# Reworking a helical minibinder against a DUF465 domain

Our target is a DUF465 domain-containing protein from Chloroflexota, and our binder is an 86-residue minibinder.

Target sequence: MPEPESGQLALVQRYQELVEAYEALDSQIDELVSDCRDRAEQMSDADLKSYRKLARKRSELLNDMRLLEQQLNLTGDDAPGAN

Starting binder sequence: MSEVEEKLEAAVKKMAKLAQLSKSEEKAERVLRFMRRFFRLLKKAGVEVEVDKNGDVRVRMKKNANVKRVRKIIETMELLLELLAQ

Modelled complex:
Amino acid sequence: MPEPESGQLALVQRYQELVEAYEALDSQIDELVSDCRDRAEQMSDADLKSYRKLARKRSELLNDMRLLEQQLNLTGDDAPGAN
Amino acid sequence: MSEVEEKLEAAVKKMAKLAQLSKSEEKAERVLRFMRRFFRLLKKAGVEVEVDKNGDVRVRMKKNANVKRVRKIIETMELLLELLAQ
Repeated sequence: MPEPESGQLALVQRYQELVEAYEALDSQIDELVSDCRDRAEQMSDADLKSYRKLARKRSELLNDMRLLEQQLNLTGDDAPGAN
Repeated sequence: MSEVEEKLEAAVKKMAKLAQLSKSEEKAERVLRFMRRFFRLLKKAGVEVEVDKNGDVRVRMKKNANVKRVRKIIETMELLLELLAQ
């Protein structure tokens, strides 16, 4: 079994970190939405601003993850943000 | 079963076992989420992987599967397994 290059291992470590950060942020978003439902309230303007900020950060993390997936040759044409 | 399919099945079984041996449900869920993300990558490459309720792993590789990419995904899974096992 060939040993991985040191750069490849670092990319996989970075990928692990990004996935974990993405999941933590996704949990924060779920908590925000769930809190609104538990109170039987529509989201306020402040709740909407918080949701959008978190969702933007989540999208940025997803883009970074997809770039690493391309660098690791795990995908082909799925550029980050391409939909 | 082909060599690629055997390697893939082994890697998936190792990840599932790591989740099963985790002392916390939070760690186990994190491992399972990595598995699901790799399953999405594999599906795009033409390979479907299923893990049933009993923990049995089934691998279905399409005729037009991108074998080269599947090998790269397996290599990445194996490296991640080493990192998660530390």

Every structure and every effect on binding described here was computed from models and interface scores; none was measured at the bench.

## Trial 1: R to K at position 37, K to R at position 72

We begin with two replacements in the binder, one on each of two helices. On helix 2, R37 lies against the target's M65. On helix 3, K72 rests on the target's N73. Both replacements exchange one positively charged side chain for another.

Together they are predicted to weaken binding, so the template keeps R37 and K72. The model gives no reliable placement for the variant, so there are no new contacts to read. Lysine at 37 keeps the charge but lacks arginine's broad, flat end group, which may matter. The pair doesn't tell us which replacement is responsible.

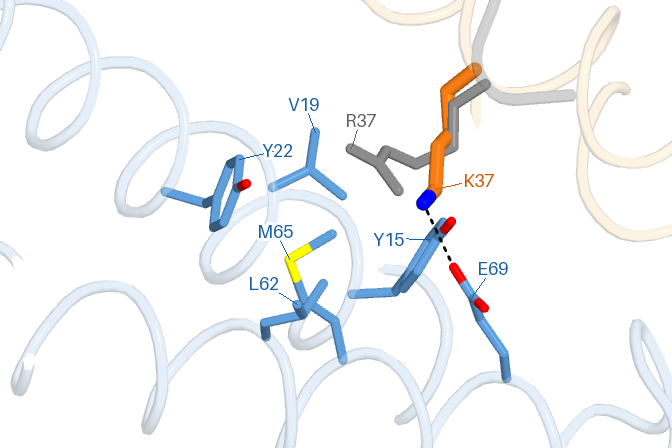
Close-up of R to K at position 37, with the old side chain in gray, the new one in orange and target residues including M65 and E69 in blue. Dashes in these pictures mark polar contacts in a single prediction; the text counts only contacts that most of the models share.

## Trial 2: T to V at position 76

Next comes a single replacement on the binder's helix 3. T76 sits between the target's V12, on a helix, and L74, in a loop. Valine is close to threonine in size but has a methyl group in place of the hydroxyl.

Computed binding is essentially unchanged, and the template keeps T76. V76 touches the same two target residues, V12 and L74. The likely reading is that similar shape gives similar contact, and that the hydroxyl contributes little here.

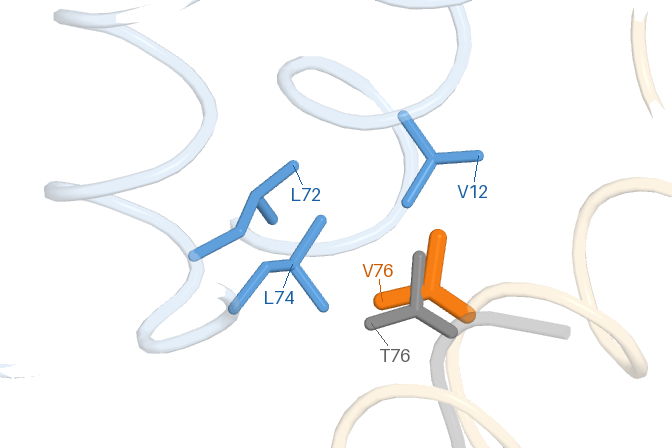
Close-up of T to V at position 76, with the target's V12, L72 and L74.

## Trial 3: F to M at position 34, L to I at position 79

Now two replacements between greasy side chains. The binder's F34, on helix 2, covers the target's Q16, V19 and E20. Its L79, on helix 3, nestles among the target's Q8, L9 and V12.

Predicted affinity is much lower, and both original residues stay in the template. The variant has no dependable modelled pose. Isoleucine has the same number of carbons as leucine but branches closer to the backbone, so shape may count at 79. Whether methionine at 34 also does harm can't be separated out.

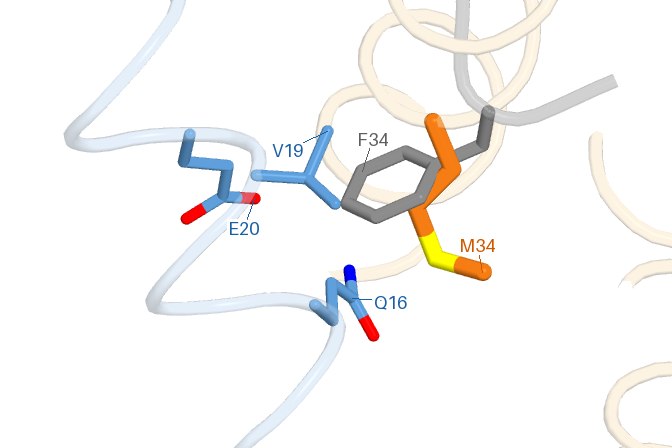
Close-up of F to M at position 34, with the target's Q16, V19 and E20.

## Trial 4: R to L at position 37

We return to the binder's R37, this time alone. In the template it still lies against the target's M65. Leucine is greasy, as M65 is, but carries no charge.

This replacement is predicted to weaken binding badly, and R37 remains. The model can't settle on how the variant would sit, so no contacts replace the old one. An inference from chemistry is that the positive charge is needed: the target's acidic E69 is close by, and a greasy match to M65 doesn't make up for losing it.

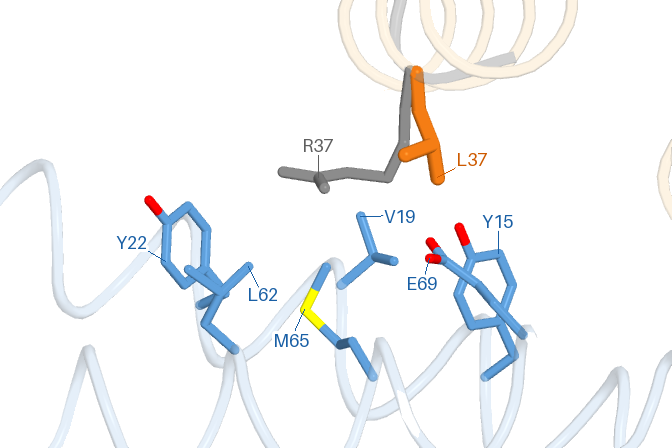
Close-up of R to L at position 37, laid onto the earlier design's pose, with target residues including M65 and E69.

## Trial 5: L to V at position 79

Here is the binder's L79 again, without a partner replacement. It touches the target's Q8, L9 and V12. Valine is still greasy, but one carbon shorter.

Computed binding goes down a long way, and L79 stays in the template. Again the variant lacks a trustworthy pose. Since valine keeps the greasy character, the shorter reach is the natural suspect: it may fill the space beside L9 and V12 less well.

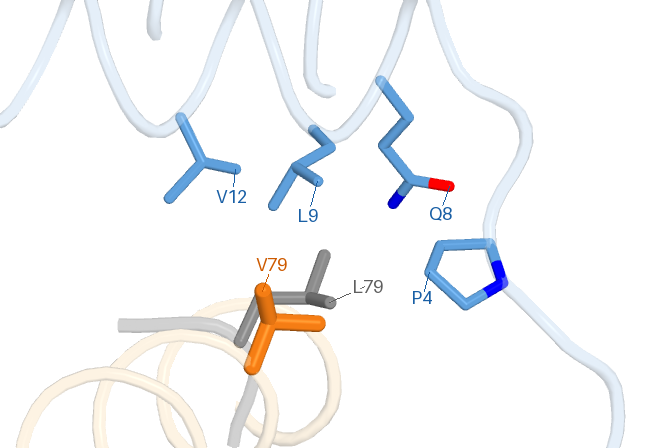
Close-up of L to V at position 79, laid onto the earlier design's pose, with the target's P4, Q8, L9 and V12.

## Trial 6: I to L at position 73, E to Q at position 75

Two replacements on the binder's helix 3. I73 leans on L74 in the target's loop. E75 is more peripheral, only grazing the target's Q8. The first replacement alters shape while staying greasy; the second removes a negative charge at nearly constant size.

Predicted affinity is lower, and the template retains I73 and E75. No pose comes out clearly enough to show what changed. The altered branching at 73 and the lost charge at 75 are both possible causes, and this trial can't divide the blame.

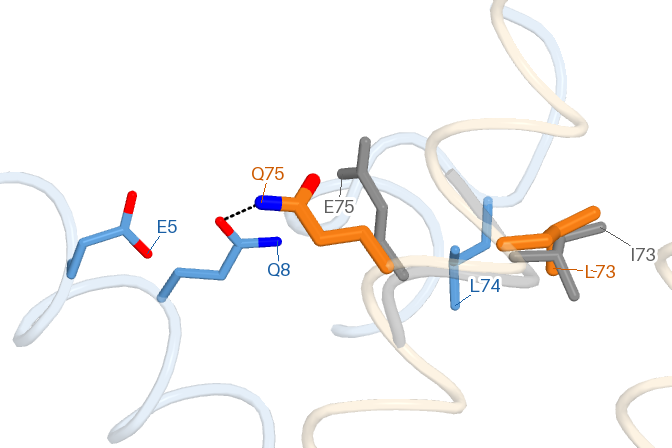
Close-up of I to L at position 73 and E to Q at position 75, with the target's E5, Q8 and L74.

## Trial 7: I to A at position 73, T to R at position 76

The same stretch of the binder's helix 3 changes again. I73 touches the target's L74, and T76 touches both V12 and L74. One replacement trims a side chain; the other introduces a long, charged one.

The combination is predicted to weaken binding severely, so I73 and T76 stay. The model offers no firm arrangement. Alanine gives up greasy surface near L74, while arginine brings charge and bulk towards greasy V12 and L74. Either could plausibly hurt, and they were not tested apart.

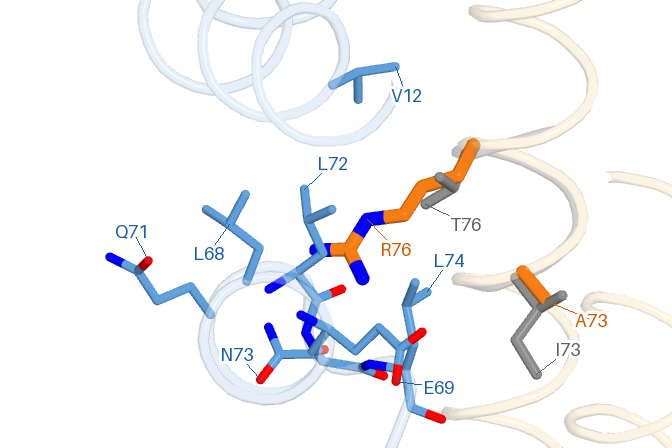
Close-up of T to R at position 76 and I to A at position 73, laid onto the earlier design's pose, with target residues including V12 and L74.

## Trial 8: R to A at position 33, K to R at position 72

The binder's R33, on helix 2, lies against the target's E23. K72, on helix 3, touches the target's N73. One replacement removes a large charged side chain; the other repeats a lysine-to-arginine change seen earlier, with a different partner.

Computed binding goes up, and both replacements enter the template, which now carries A33 and R72. Each still touches its old neighbor. Elsewhere, the binder's R36 forms a salt bridge with the target's E23, F38 reaches Y15, and K44 hydrogen-bonds to the backbone of N83. Perhaps the small alanine leaves E23 open to R36, though the credit belongs to the pair.

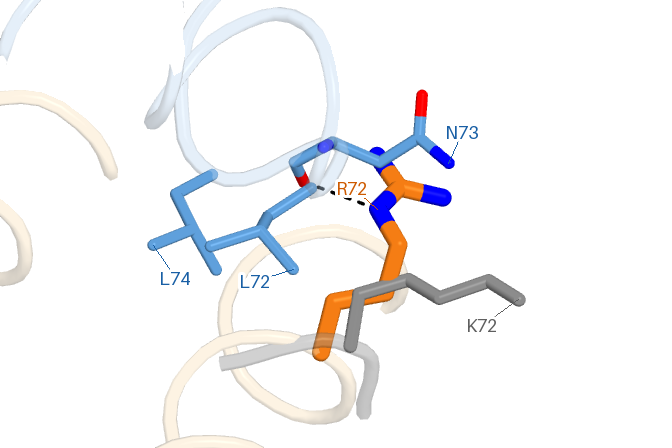
Close-up of K to R at position 72, with the target's L72, N73 and L74.

## Trial 9: A to V at position 33, F to Y at position 34

Two neighbors on the binder's helix 2 change. A33 touches the target's E23, and F34 covers Q16, V19 and E20. Valine adds greasy bulk; tyrosine adds a hydroxyl to the aromatic ring.

The pair is predicted to weaken binding, and the template keeps A33 and F34. There are gains: V33 also meets the target's V19, and Y34 reaches Y15 and hydrogen-bonds to the backbone of Q16. But Y34 leaves E20, and three contacts vanish elsewhere: R36 with E23, F38 with Y15, and K44 with D78. Two of those are salt bridges, which may outweigh the gains.

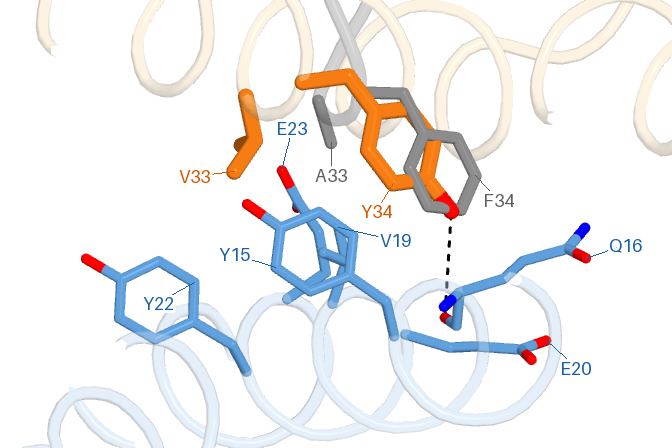
Close-up of F to Y at position 34 and A to V at position 33, with target residues including Q16, V19, E20 and E23.

## Trial 10: L to H at position 79

Back to the binder's L79, which in this template meets the target's P4, Q8 and V12. Histidine is polar and aromatic, and could in principle hydrogen-bond.

Binding is predicted to be much weaker, and L79 is kept. The modelled complex is too uncertain to supply new contacts. A plausible reason is polarity: histidine is a poor substitute for a greasy side chain against P4 and V12.

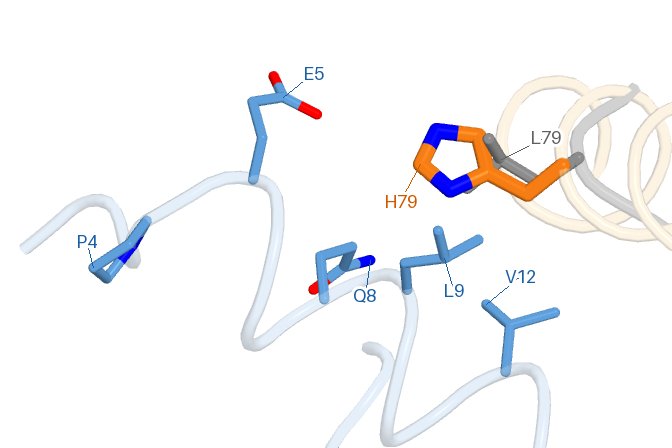
Close-up of L to H at position 79, with the target's P4, E5, Q8, L9 and V12.

## Trial 11: E to K at position 75

The binder's E75 now hydrogen-bonds to the target's Q8. Lysine reverses its charge.

Predicted affinity is lower, so the template holds on to E75. K75 finds no lasting partner on the target, and the binder shifts in its modelled pose. F38 loses Y15, while K44 loses both its salt bridge with D78 and its hydrogen bond to the backbone of N83. The lost contact with Q8 is a likely part of the cost, but the contacts don't explain why the whole pose moves.

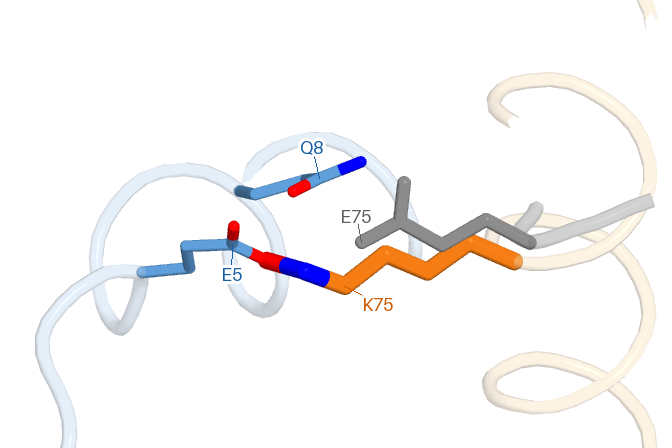
Close-up of E to K at position 75, with the target's E5 and Q8.

## Trial 12: F to I at position 34

The binder's F34 changes by itself this time. It spreads over the target's Q16, V19 and E20. Isoleucine is smaller, still greasy, and not aromatic.

This replacement is predicted to strengthen binding, and the template now has I34 beside A33 and R72. I34 keeps Q16 and V19 but gives up E20. R37 gains V19 and T76 touches V12, while R69 loses its hydrogen bond to the backbone of T75 and L79 loses Q8. A compact greasy side chain may simply suit V19 better, but with contacts both won and lost, that remains tentative.

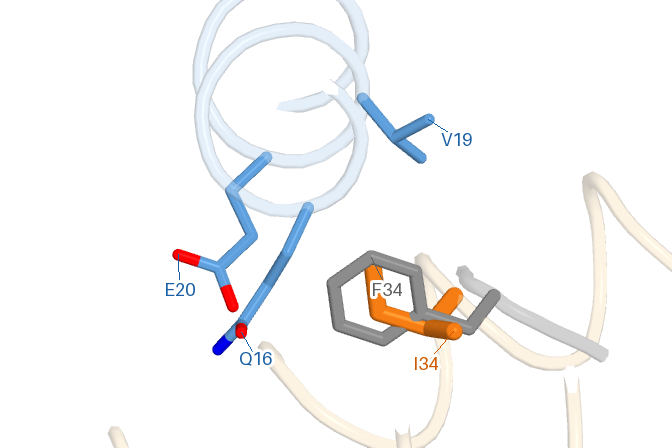
Close-up of F to I at position 34, with the target's Q16, V19 and E20.

## Trial 13: L to R at position 41, L to A at position 79

One replacement falls on each binder helix. L41, on helix 2, touches the target's E69 and L74. L79, on helix 3, touches V12. Arginine might pair with the acidic E69, while alanine strips away most of a greasy side chain.

Computed binding drops steeply, and both leucines remain. No credible pose emerges, so the possible pairing with E69 can't be checked. Losing greasy contact with L74 and V12 would fit the result, but the two effects are entangled.

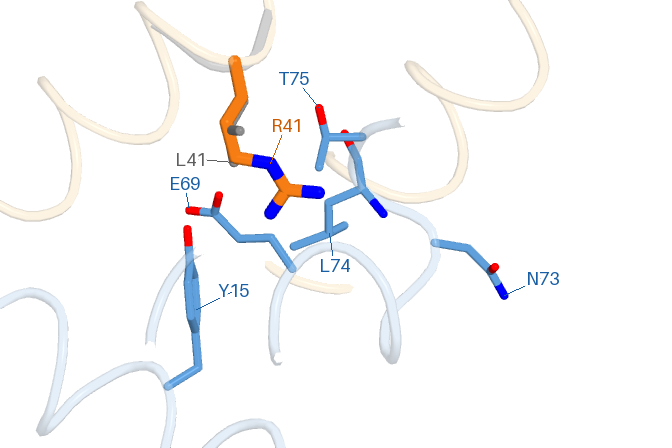
Close-up of L to R at position 41, laid onto the earlier design's pose, with target residues including E69 and L74.

## Trial 14: R to H at position 69, L to V at position 84

Both replacements are on the binder's helix 3. R69 lies across L74 and T75 in the target's loop. L84 sits at the edge, brushing Q16 and E20. Histidine is shorter than arginine and usually carries less charge; valine is a slightly smaller greasy residue.

Together they are predicted to weaken binding greatly, and the template keeps R69 and L84. The variant's placement is unresolved. Reduced charge and reach at 69 may contribute, though L84 changed too.

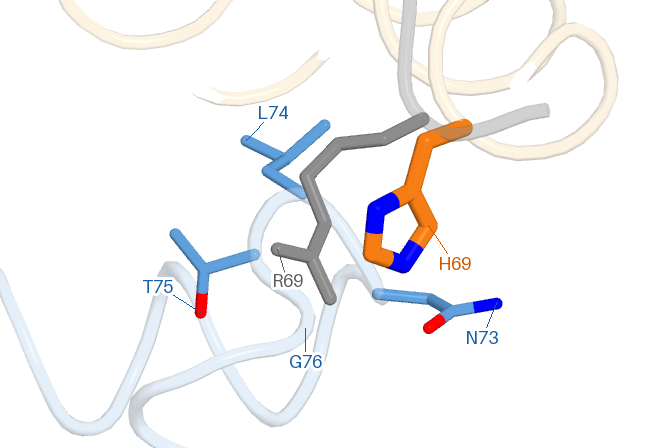
Close-up of R to H at position 69, with the target's N73, L74, T75 and G76.

## Trial 15: R to Y at position 72

The binder's R72, which arrived along with A33, touches the target's N73. Tyrosine is also large, but it is aromatic and uncharged.

Predicted affinity is far lower, and R72 stays. Y72 still touches N73, and R69 even gains G76, but R36 loses its salt bridge with the target's E23. Loss of positive charge at 72 is one possible reason. The local contacts alone don't account for so large a drop.

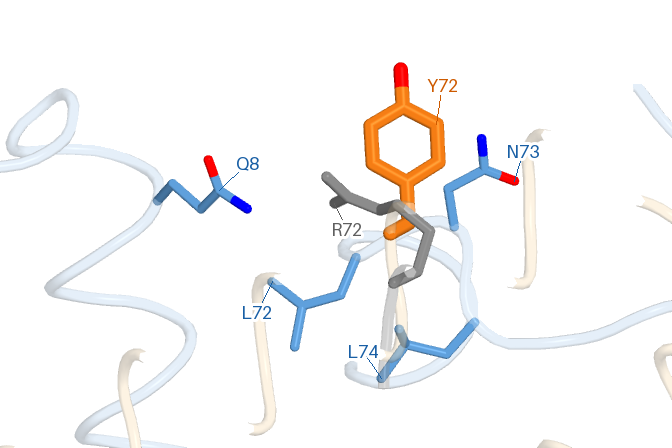
Close-up of R to Y at position 72, with the target's Q8, L72, N73 and L74.

## Trial 16: A to S at position 33

This is about as small as a replacement gets. The binder's A33 touches the target's E23, and serine adds only a hydroxyl.

It is nonetheless predicted to weaken binding, and A33 is retained. S33 still touches E23 and L79 picks up Q8, but R36 no longer forms its salt bridge with E23. Perhaps a polar group beside E23 disturbs that pairing; the contacts show the loss, not its cause.

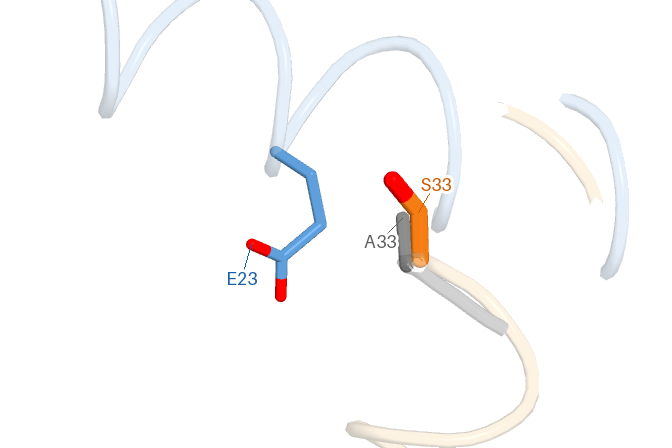
Close-up of A to S at position 33, with the target's E23.

## Trial 17: R to E at position 69

The binder's R69, resting on the target's L74 and T75, now changes alone. Glutamate reverses the charge and is shorter.

Binding is predicted to suffer heavily, and R69 stays in the template. The model yields no pose firm enough to interpret. Charge is the simplest suspect: the target's loop runs on into two acidic residues, D77 and D78, which should favor a positive neighbor over a negative one.

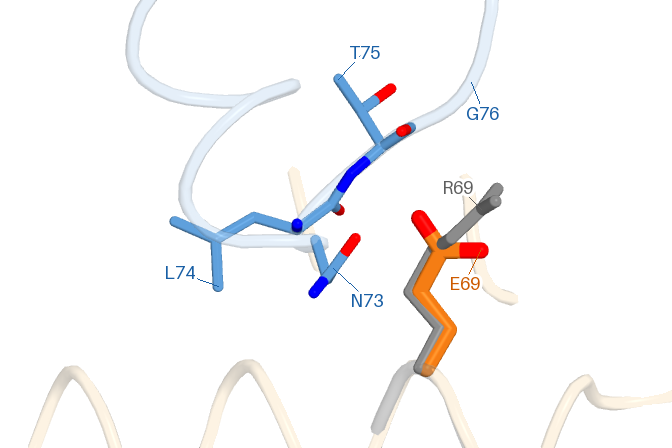
Close-up of R to E at position 69, laid onto the earlier design's pose, with the target's N73, L74, T75 and G76.

## Trial 18: I to H at position 34

Position 34 of the binder comes up once more. I34 lies on the target's Q16 and V19. Histidine brings back an aromatic ring, this time a polar one.

Computed binding goes up, and H34 joins A33 and R72 in the template. H34 keeps Q16 and V19, regains contact with E20 and hydrogen-bonds to it; L79 also touches Q8 again. Histidine probably suits this mixed spot because it can lie against V19 and still offer a polar partner to E20.

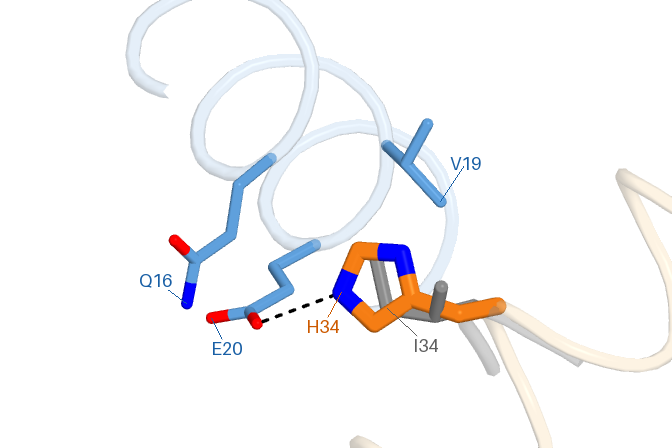
Close-up of I to H at position 34, with the target's Q16, V19 and E20.

## Trial 19: R to E at position 69, L to M at position 83

Charge reversal at the binder's position 69 returns, now with a second replacement. R69 touches the target's L74 and T75 and hydrogen-bonds to the backbone of T75. L83 sits among L9, V12 and Q13. Methionine is greasy too, but more flexible.

The pair is predicted to weaken binding by a wide margin, and R69 and L83 stay. Surprisingly, the contacts mostly survive: E69 keeps L74 and T75 and hydrogen-bonds to the backbone of both T75 and G76, while M83 adds Q16. Only F38's contact with Y15 goes. Contacts don't explain the drop, but unfavorable charge near D77 and D78 could.

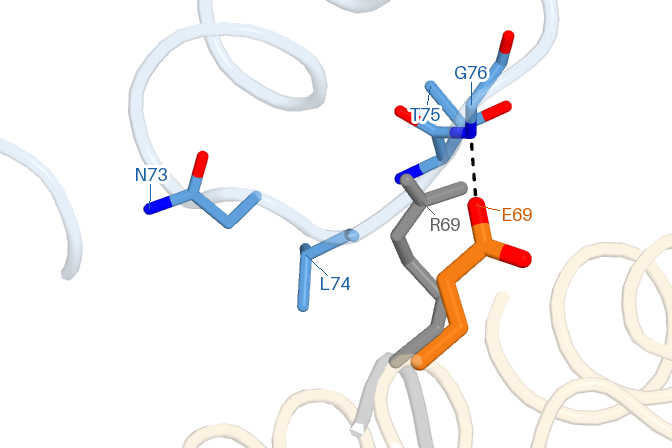
Close-up of R to E at position 69, with the target's N73, L74, T75 and G76.

## The best design

The template after trial 18 is the best overall. It differs from the start by three replacements in the binder, R to A at position 33, F to H at position 34 and K to R at position 72, and its predicted affinity is far higher.

Final binder sequence: MSEVEEKLEAAVKKMAKLAQLSKSEEKAERVLAHMRRFFRLLKKAGVEVEVDKNGDVRVRMKKNANVKRVRRIIETMELLLELLAQ

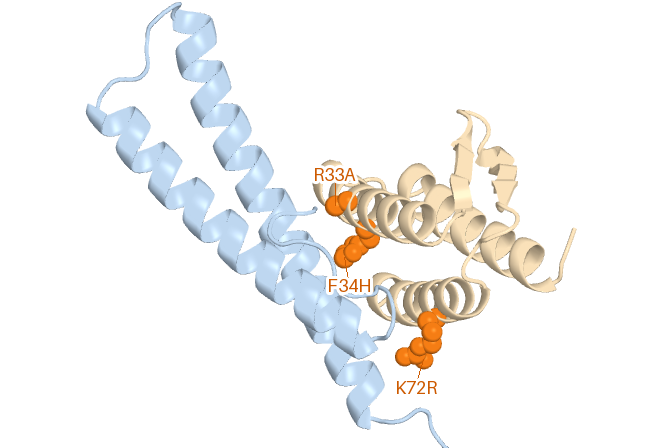
The whole final complex, with the target in pale blue, the binder in pale orange, and the side chains that differ from the start as orange spheres.

## What this target wants from a binder

The predictions favor a greasy core on the binder's helix 3, set against the target's V12 and its surroundings. Leucine at 79 is the clearest case: valine and histidine each fail alone, and isoleucine and alanine fail in pairs. L83 belongs to the same patch, though its only test was shared. Near the target's L74, I73 and L41 look worth keeping, with the same caution. T76 tolerates valine, but arginine there came with a large loss in a paired trial.

Around this core, the predictions favor positive charge facing the target's acidic residues. Arginine at 37 should stay: leucine fails alone, and lysine fared worse in a pair. Arginine at 69 should stay too, since glutamate fails alone and again in company. At 72, a positive side chain looks better than tyrosine, but arginine's advantage over lysine was never isolated. E75 is the exception, an acidic residue that does better than lysine beside the target's Q8.

On the binder's helix 2, the predictions favor something small at 33, where alanine goes with R36 reaching the target's E23; serine is worse, and valine was worse in a pair. Position 34 wants a side chain that can meet both V19 and E20, and histidine does this best among those tried.

What to avoid, then, is shortening or polarizing L79, removing the charge at 37 or reversing it at 69, and crowding position 33. Preserved contacts are not enough to rely on: in the models, glutamate at 69 and tyrosine at 72 both kept their neighbors and still lost badly.